Client: The target is a PD-(D/E)XK nuclease family protein from Clostridia.

Target sequence: MYFEEDGELVIVDYKTDRVMKGKAGEKELVKRYAIQLDYYAKALAQLTGKTVKEKIIYSFALEKEIMC

Starting minibinder: SLARRRLERRFEELMREIDRGEVSPEEAFSAFFTIIYGFFYRRRRRRGSPRTPREKEVLRLAREARREVRRVRSNEELKRFLTRIFSRFMRLA

Predicted complex (target, then binder):
């Protein structure tokens, strides 16, 4: 999903994947999902004519935002 | 405020989408979570700082809502549930 802030877009994608605590788990989530998020951001920018300024994974398991 | 009014407008749009059968319960929750999360986004994530007590409570409510949305059996029940949580969120905001 996405929301708008000051005319720009932020993508946030919620994941329930179980992963290791700490940076290892963060890197695993980026490995799994960052490319897909990049494709979504590109498509969304073309569709809306707006800049996607951030791509965020929120991990329920880690209770943390992961910036991509 | 303008930000509060924008949130209320987006929430009302989601309620209409549910009434028209345009979203599944899972899609409705994703949209709902994005509305809630976006409200707090602009001031906190860029620094990597610890969450405030208010942010923690909102995310706790969102986790609970995620579990509860799986039990919802009708669009009317879904709307009542999301409206109750949104009202709690707006009191915290």
């Amino acid at each position: 999903m996405y929301f708008e802030e000051d005319g720009e877009l932020v993508i946030v994608d919620y994941k329930t994947d179980r992963v290791m605590k700490g940076k290892a788990g963060e890197k695993e989530l980026v490995k799994r999902y960052a490319i897909q998020l990049d494709y979504y951001a590109k498509a969304l920018a073309q569709l809306t004519g707006k800049t996607v300024k951030e791509k965020i994974i929120y991990s329920f398991a880690l209770e943390k935002e992961i910036m991509c | 405020s303008l930000a509060r009014r924008r949130l209320e407008r987006r929430f009302e749009e989601l309620m209409r989408e549910i009434d028209r059968g345009e979203v599944s319960p899972e899609e409705a929750f994703s949209a709902f979570f994005t509305i809630i999360y976006g409200f707090f986004y602009r001031r906190r994530r860029r620094r990597g700082s610890p969450r405030t007590p208010r942010e923690k409570e909102v995310l706790r409510l969102a986790r609970e809502a995620r579990r509860e949305v799986r039990r919802v059996r009708s669009n009317e029940e879904l709307k009542r549930f999301l409206t109750r949580i949104f009202s709690r969120f707006m009191r915290l905001a």

Consultant: All structures and binding effects discussed here are computed, not measured.

Client: Binder Arg42 rests against target Glu5, and binder Leu59 against target Tyr58. Is binding better after p.Arg42Lys and p.Leu59Tyr, or not?

Consultant: It is predicted to be worse, so the starting design remains the parent sequence. The mutant has no reliable docked position, and neither mutation can be blamed individually.

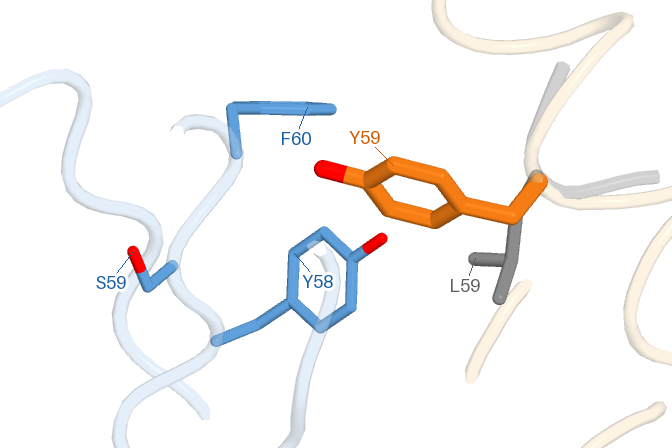
The p.Leu59Tyr mutation overlaid on the parent pose near target Tyr58 and Phe60, with the old side chain gray, the new one orange and target residues blue. In every panel, a dashed line is a polar contact in that particular model; the text follows the consensus of the predictions, so the two can differ.

Client: Binder Arg45 has no lasting target contact. What does p.Arg45Lys, together with p.Leu59Asn beside target Tyr58, do to affinity?

Consultant: It reduces predicted affinity, and both are dropped. The placement is uncertain, but a small polar amide may cover an aromatic ring less well than leucine does.

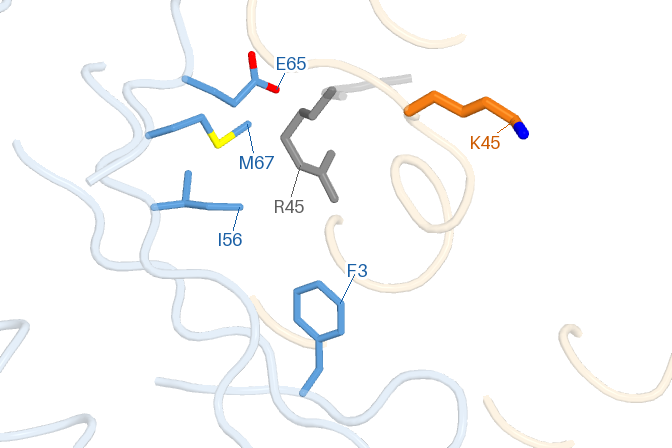
The p.Arg45Lys mutation overlaid on the parent pose, with target Phe3, Ile56 and Glu65.

Client: Binder Phe33 touches target Tyr14, Tyr58 and Phe60, while binder Arg63 lies against target Phe60 and salt-bridges to Glu63. Do p.Phe33Tyr, p.Arg45Gln and p.Arg63Leu hold the target more firmly?

Consultant: No, less firmly in the prediction, so the parent sequence stays. No dependable pose emerges. Adding a hydroxyl among aromatic rings or removing the salt bridge could each be costly.

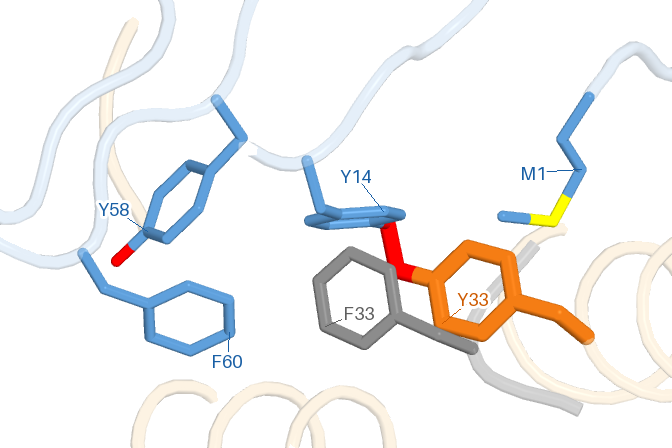
The p.Phe33Tyr mutation with target Tyr14, Tyr58 and Phe60.

Client: Binder Tyr37 contacts target Val12 and hydrogen-bonds to Glu65. Is a mutant with p.Tyr37Phe, p.Arg45Gly and p.Leu59Glu a poorer binder?

Consultant: Yes, it is predicted to be poorer and is set aside. Its docking is unresolved, and all three mutations are suspects: phenylalanine lacks the hydrogen-bonding hydroxyl, glycine can loosen a helix, and glutamate brings charge to a hydrophobic contact.

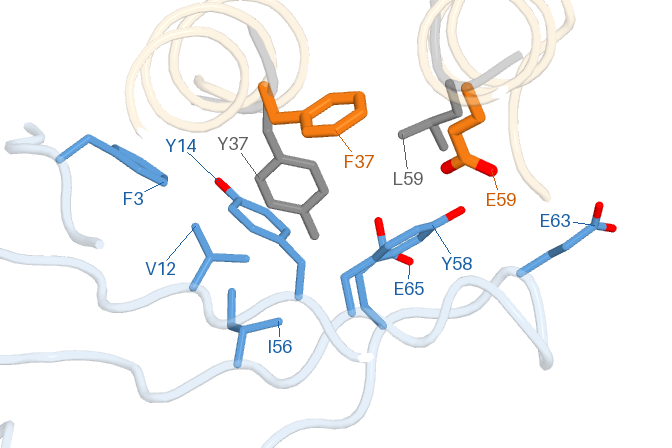
The p.Tyr37Phe and p.Leu59Glu mutations overlaid on the parent pose, with target Val12, Tyr58 and Glu65.

Client: Binder Tyr41, in the second helix, touches target Phe3, Glu5, Val10, Glu54 and Ile56, and hydrogen-bonds to Glu54. Does the binder do better with p.Tyr41Arg?

Consultant: Yes, predicted binding is better, and this becomes the parent sequence. Arg41 still lies against target Phe3 and Val10 and now forms salt bridges with Glu5 and Glu54. Its hydrocarbon stem and charged tip seem to suit a hydrophobic patch edged with acids, despite the like charge of target Lys53 nearby.

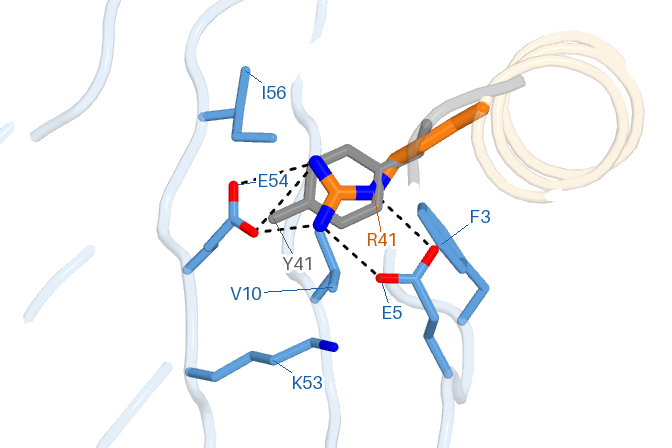
The p.Tyr41Arg mutation with target Phe3, Glu5, Val10, Lys53 and Glu54.

Client: Binder Tyr37 now sits against target Phe3, Val12, Ile56 and Glu65, hydrogen-bonding to the last. What happens to binding if I introduce p.Tyr37Met?

Consultant: Predicted binding decreases sharply, so Tyr37 stays. The mutant cannot be placed with confidence. Methionine offers neither a broad ring nor a hydroxyl, which probably explains the loss.

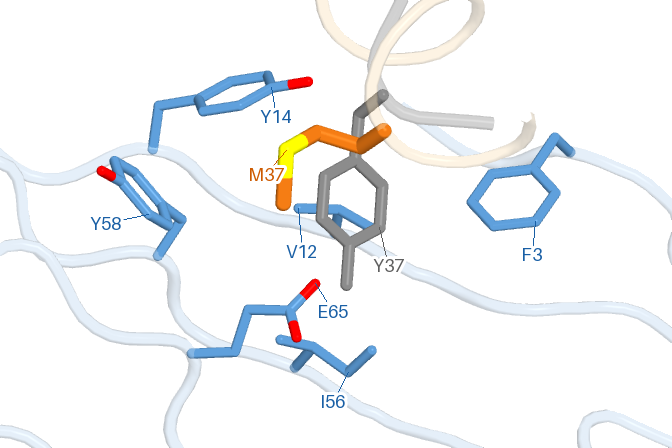
The p.Tyr37Met mutation with target Phe3, Val12, Ile56 and Glu65.

Client: Binder Leu59, in the third helix, still meets target Tyr58. Is binding better after p.Leu59Arg?

Consultant: No, it is predicted to be far worse, and the parent sequence stands. There is no trustworthy pose to inspect. Although the target has glutamates nearby, this spot apparently needs a nonpolar side chain more than a positive charge.

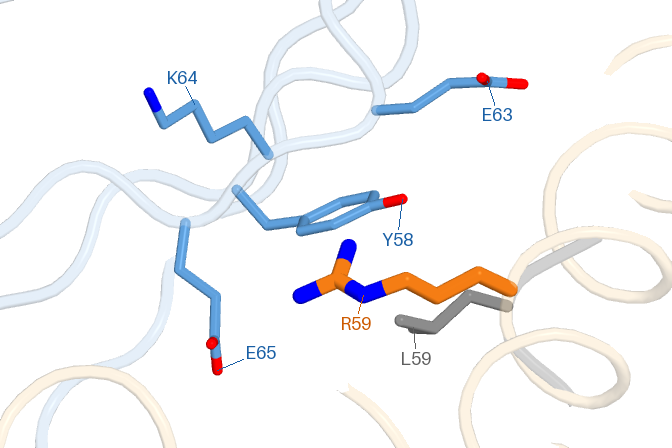
The p.Leu59Arg mutation overlaid on the parent pose, with target Tyr58, Glu63 and Glu65.

Client: At that same contact with target Tyr58, what does p.Leu59Phe do to affinity?

Consultant: It raises predicted affinity greatly and is carried forward. Phe59 keeps the Tyr58 contact; elsewhere, binder Thr34 reaches target Val12, and binder Arg42 loses a hydrogen bond to the backbone of target Glu4. A larger nonpolar ring probably fits Tyr58 better. Tyrosine is also aromatic, but its mutant adds a hydroxyl, carries a second mutation and lacks Arg41, so that comparison is unclear.

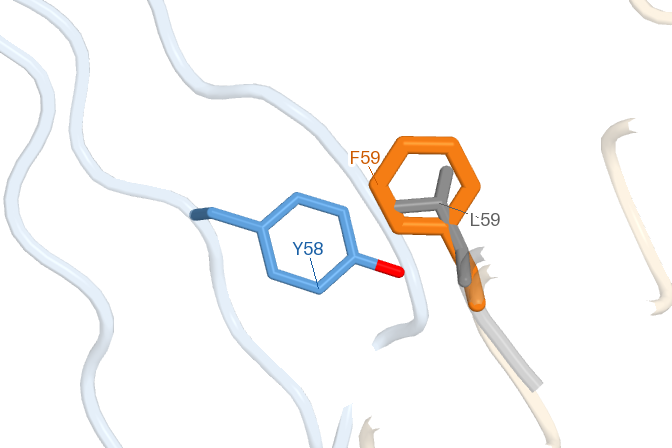
The p.Leu59Phe mutation with target Tyr58.

Client: Binder Arg44 salt-bridges to target Glu65, and binder Ala62 touches target Phe60. Do p.Arg44His and p.Ala62Val give a firmer hold?

Consultant: No, the modelled hold is much weaker, and neither is kept. His44 has no steady partner, Val62 still touches Phe60, and binder Thr34 leaves target Val12. The lost salt bridge may contribute, as may valine's branched shape, which suits helices poorly.

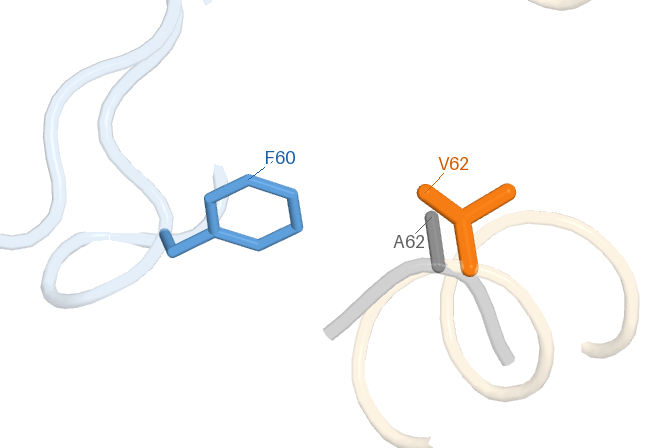
The p.Ala62Val mutation with target Phe60.

Client: Binder Gly38 grazes target Phe3, binder Ala62 rests on target Phe60, and binder Glu68 has no stable contact. Is the mutant with p.Gly38Ala, p.Ala62Leu and p.Glu68Ala a poorer binder?

Consultant: No, it is predicted to be better, and all three enter the parent sequence. Ala38 settles against Phe3, Leu62 only brushes Phe60, and Ala68 stays clear. Binder Arg47 gains a salt bridge to target Glu54, and binder Arg51 a hydrogen bond to the backbone of target Glu63, while binder Arg66 loses its hydrogen bond to target Tyr14. Ala38 may fill a gap and steady the helix, but its share of the gain is unknown.

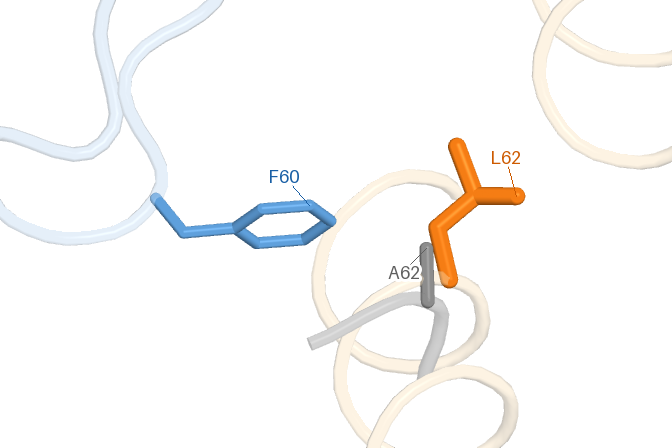
The p.Ala62Leu mutation with target Phe60.

Client: Binder Arg51, in a loop, has that backbone hydrogen bond, and binder Arg66 lies against target Thr16 and Phe60. Is binding better with p.Arg51Glu and p.Arg66Ala?

Consultant: Yes, the prediction is better, and both are kept. Glu51 makes no lasting contact, and Ala66 just skims target Tyr14 and Phe60. New salt bridges join binder Arg45 to target Glu5 and binder Arg60 to target Glu63, while the one from binder Arg42 to target Asp6 disappears, along with some packing. The mutated residues' own contacts don't explain the gain; the rearranged charge pairs might.

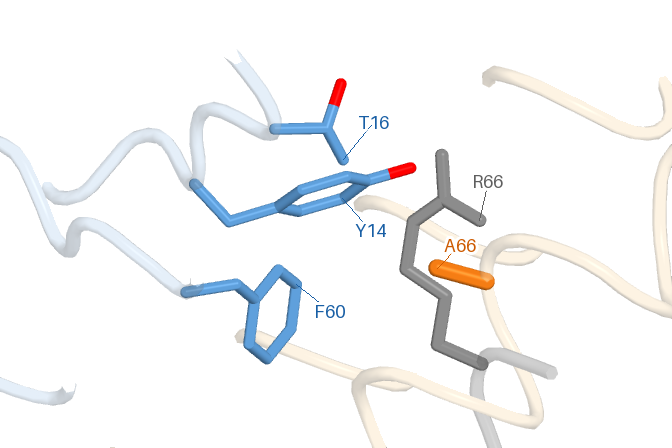
The p.Arg66Ala mutation with target Tyr14, Thr16 and Phe60.

Client: Binder Arg45 now leans on target Glu5 and pairs with its charge, close to target Lys53. What happens with p.Arg45Lys alone?

Consultant: Predicted binding stays about where it is, and the parent sequence retains Arg45. Lysine loses the packing but keeps the salt bridge, suggesting that either positive side chain serves here.

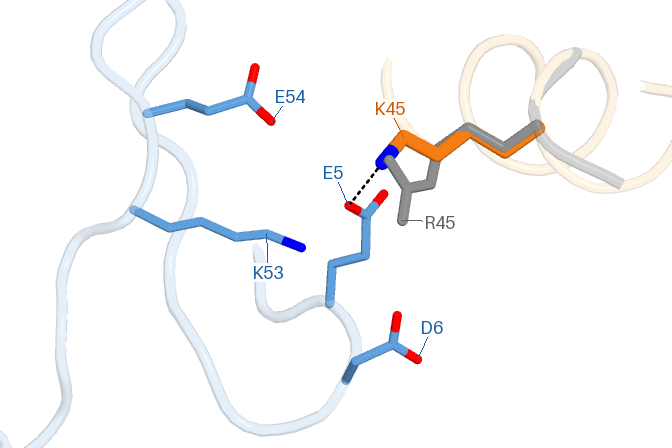
The p.Arg45Lys mutation with target Glu5 and Lys53.

Client: Binder Phe33 sits among target Tyr14, Tyr58 and Phe60, and binder Arg63 touches that same Phe60. Is binding better after p.Phe33Met and p.Arg63Phe?

Consultant: No, it is predicted to be far worse, so both are discarded. Phe63 keeps the Phe60 contact. Met33 touches Tyr14 and Phe60 but loses Tyr58, and new hydrogen bonds from binder Met33 and Thr34 to Tyr14 evidently don't compensate. The aromatic cluster may need a ring at 33, though the mutation at 63 could also be responsible.

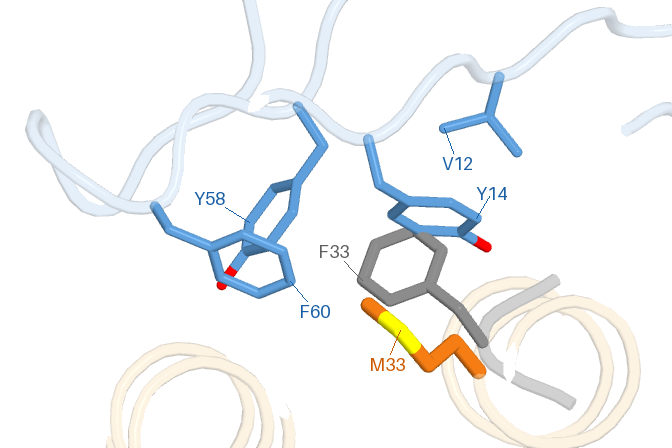
The p.Phe33Met mutation with target Tyr14, Tyr58 and Phe60.

Client: Take those two positions again, plus binder Tyr37, which touches target Phe3, Val12 and Ile56 and hydrogen-bonds to Glu65. What do p.Phe33Tyr, p.Tyr37Trp and p.Arg63Tyr do to affinity?

Consultant: They reduce predicted affinity steeply, leaving the parent sequence in place. Tyr33 adds target Val12 to its contacts and Tyr63 stays on target Phe60, while Trp37 touches Glu65 without the hydrogen bond. That missing bond or the extra bulk may outweigh the added packing.

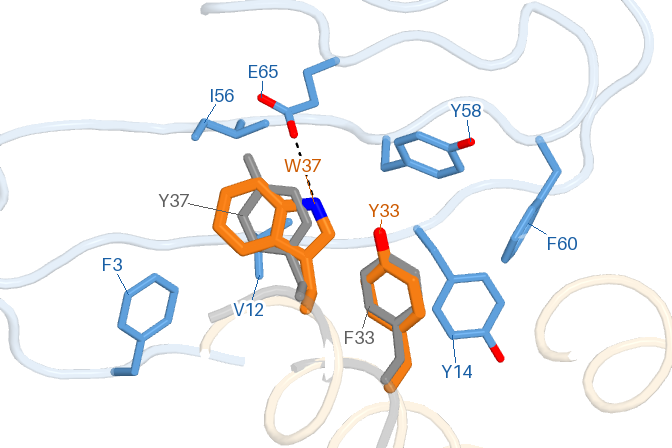
The p.Tyr37Trp and p.Phe33Tyr mutations with target Val12, Tyr14, Tyr58, Phe60 and Glu65.

Client: Binder Glu55, in the third helix, has no steady target contact. Does p.Glu55Gly leave the target bound more firmly?

Consultant: No, about as firmly in the model, and it is not adopted. Gly55 is likewise out of contact, which probably explains the tolerance. Binder Ser30 picks up target Met1 without evident benefit.

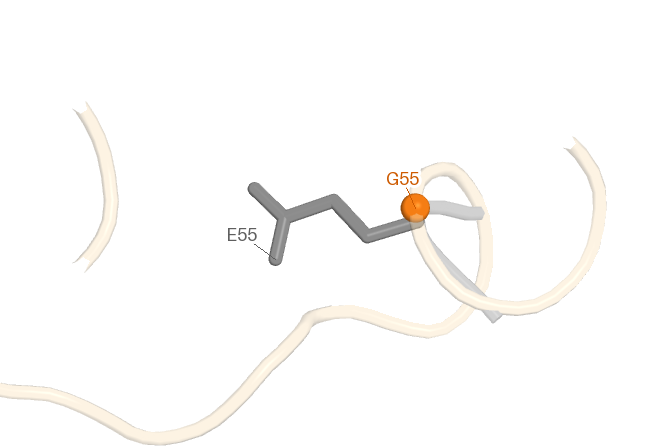
The p.Glu55Gly mutation, with no target residue close enough to draw.

Client: Binder Ala31 lightly touches target Met1, and binder Arg44 salt-bridges to target Glu65. Is the mutant with p.Ala31Pro and p.Arg44Lys a poorer binder?

Consultant: No, it is predicted to be roughly equivalent, and the parent sequence is unchanged. Pro31 still grazes Met1, and Lys44 loses the salt bridge. That bridge therefore looks dispensable, so its loss alone is unlikely to explain the earlier p.Arg44His and p.Ala62Val result.

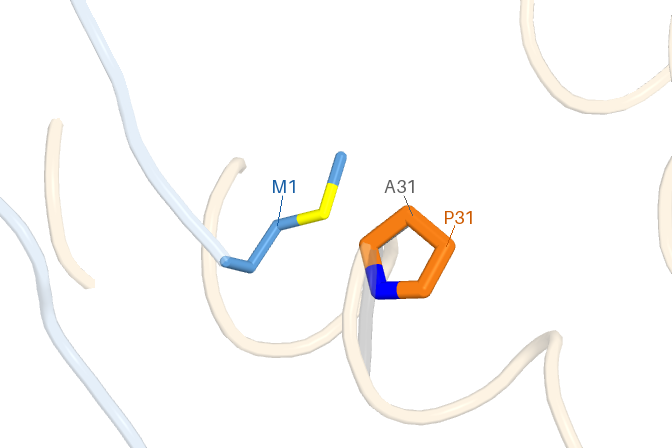
The p.Ala31Pro mutation with target Met1.

Client: Binder Tyr37 still covers target Phe3, Val12 and Ile56 and hydrogen-bonds to Glu65. Does this parent sequence bind better with p.Tyr37Met?

Consultant: No, predicted binding is again far worse, and Tyr37 stays. Met37 touches Val12, Ile56 and Glu65 but loses both Phe3 and the hydrogen bond. Every replacement tried here lacks tyrosine's hydroxyl, so that group, held on a ring, probably matters.

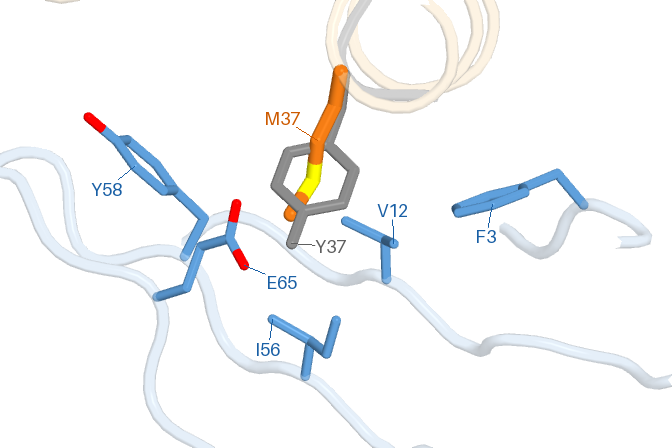
The p.Tyr37Met mutation with target Phe3, Val12, Ile56 and Glu65.

Client: Which design is best overall?

Consultant: The one carrying p.Gly38Ala, p.Tyr41Arg, p.Arg51Glu, p.Leu59Phe, p.Ala62Leu, p.Arg66Ala and p.Glu68Ala. It is predicted to bind far better than the start, with a confidently modelled interface.

Final sequence: SLARRRLERRFEELMREIDRGEVSPEEAFSAFFTIIYAFFRRRRRRRGSPETPREKEVFRLLREAARAVRRVRSNEELKRFLTRIFSRFMRLA

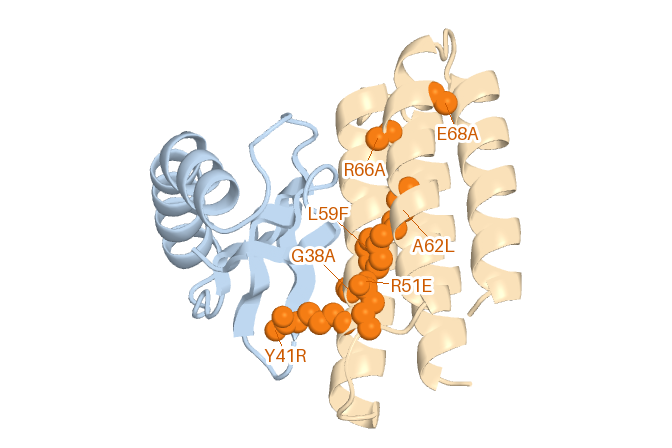
The final complex, with the target pale blue, the binder pale orange and side chains that differ from the start as orange spheres.

Client: What does this target want from a binder?

Consultant: The predictions favor nonpolar packing across its strands, bordered by positive charges. Binder Phe33 and Phe59 cover the aromatic patch of target Tyr14, Tyr58 and Phe60, helped by binder Phe29, Leu62 and Arg63. Binder Thr34, Tyr37 and Ala38 cover the area around target Phe3 and Val12, with Tyr37 hydrogen-bonding to Glu65. At the acidic edge, they favor arginine at binder position 41 for target Glu5 and Glu54, and accept arginine or lysine at 45.

The best-supported choices are Arg41, Phe59 and Tyr37, each examined through single mutations. The predictions argue against methionine at 37 and arginine at 59. Less conclusively, since those mutations come in combinations, they disfavor other polar residues at 59, other rings at 37, and replacing Phe33 and Arg63 together.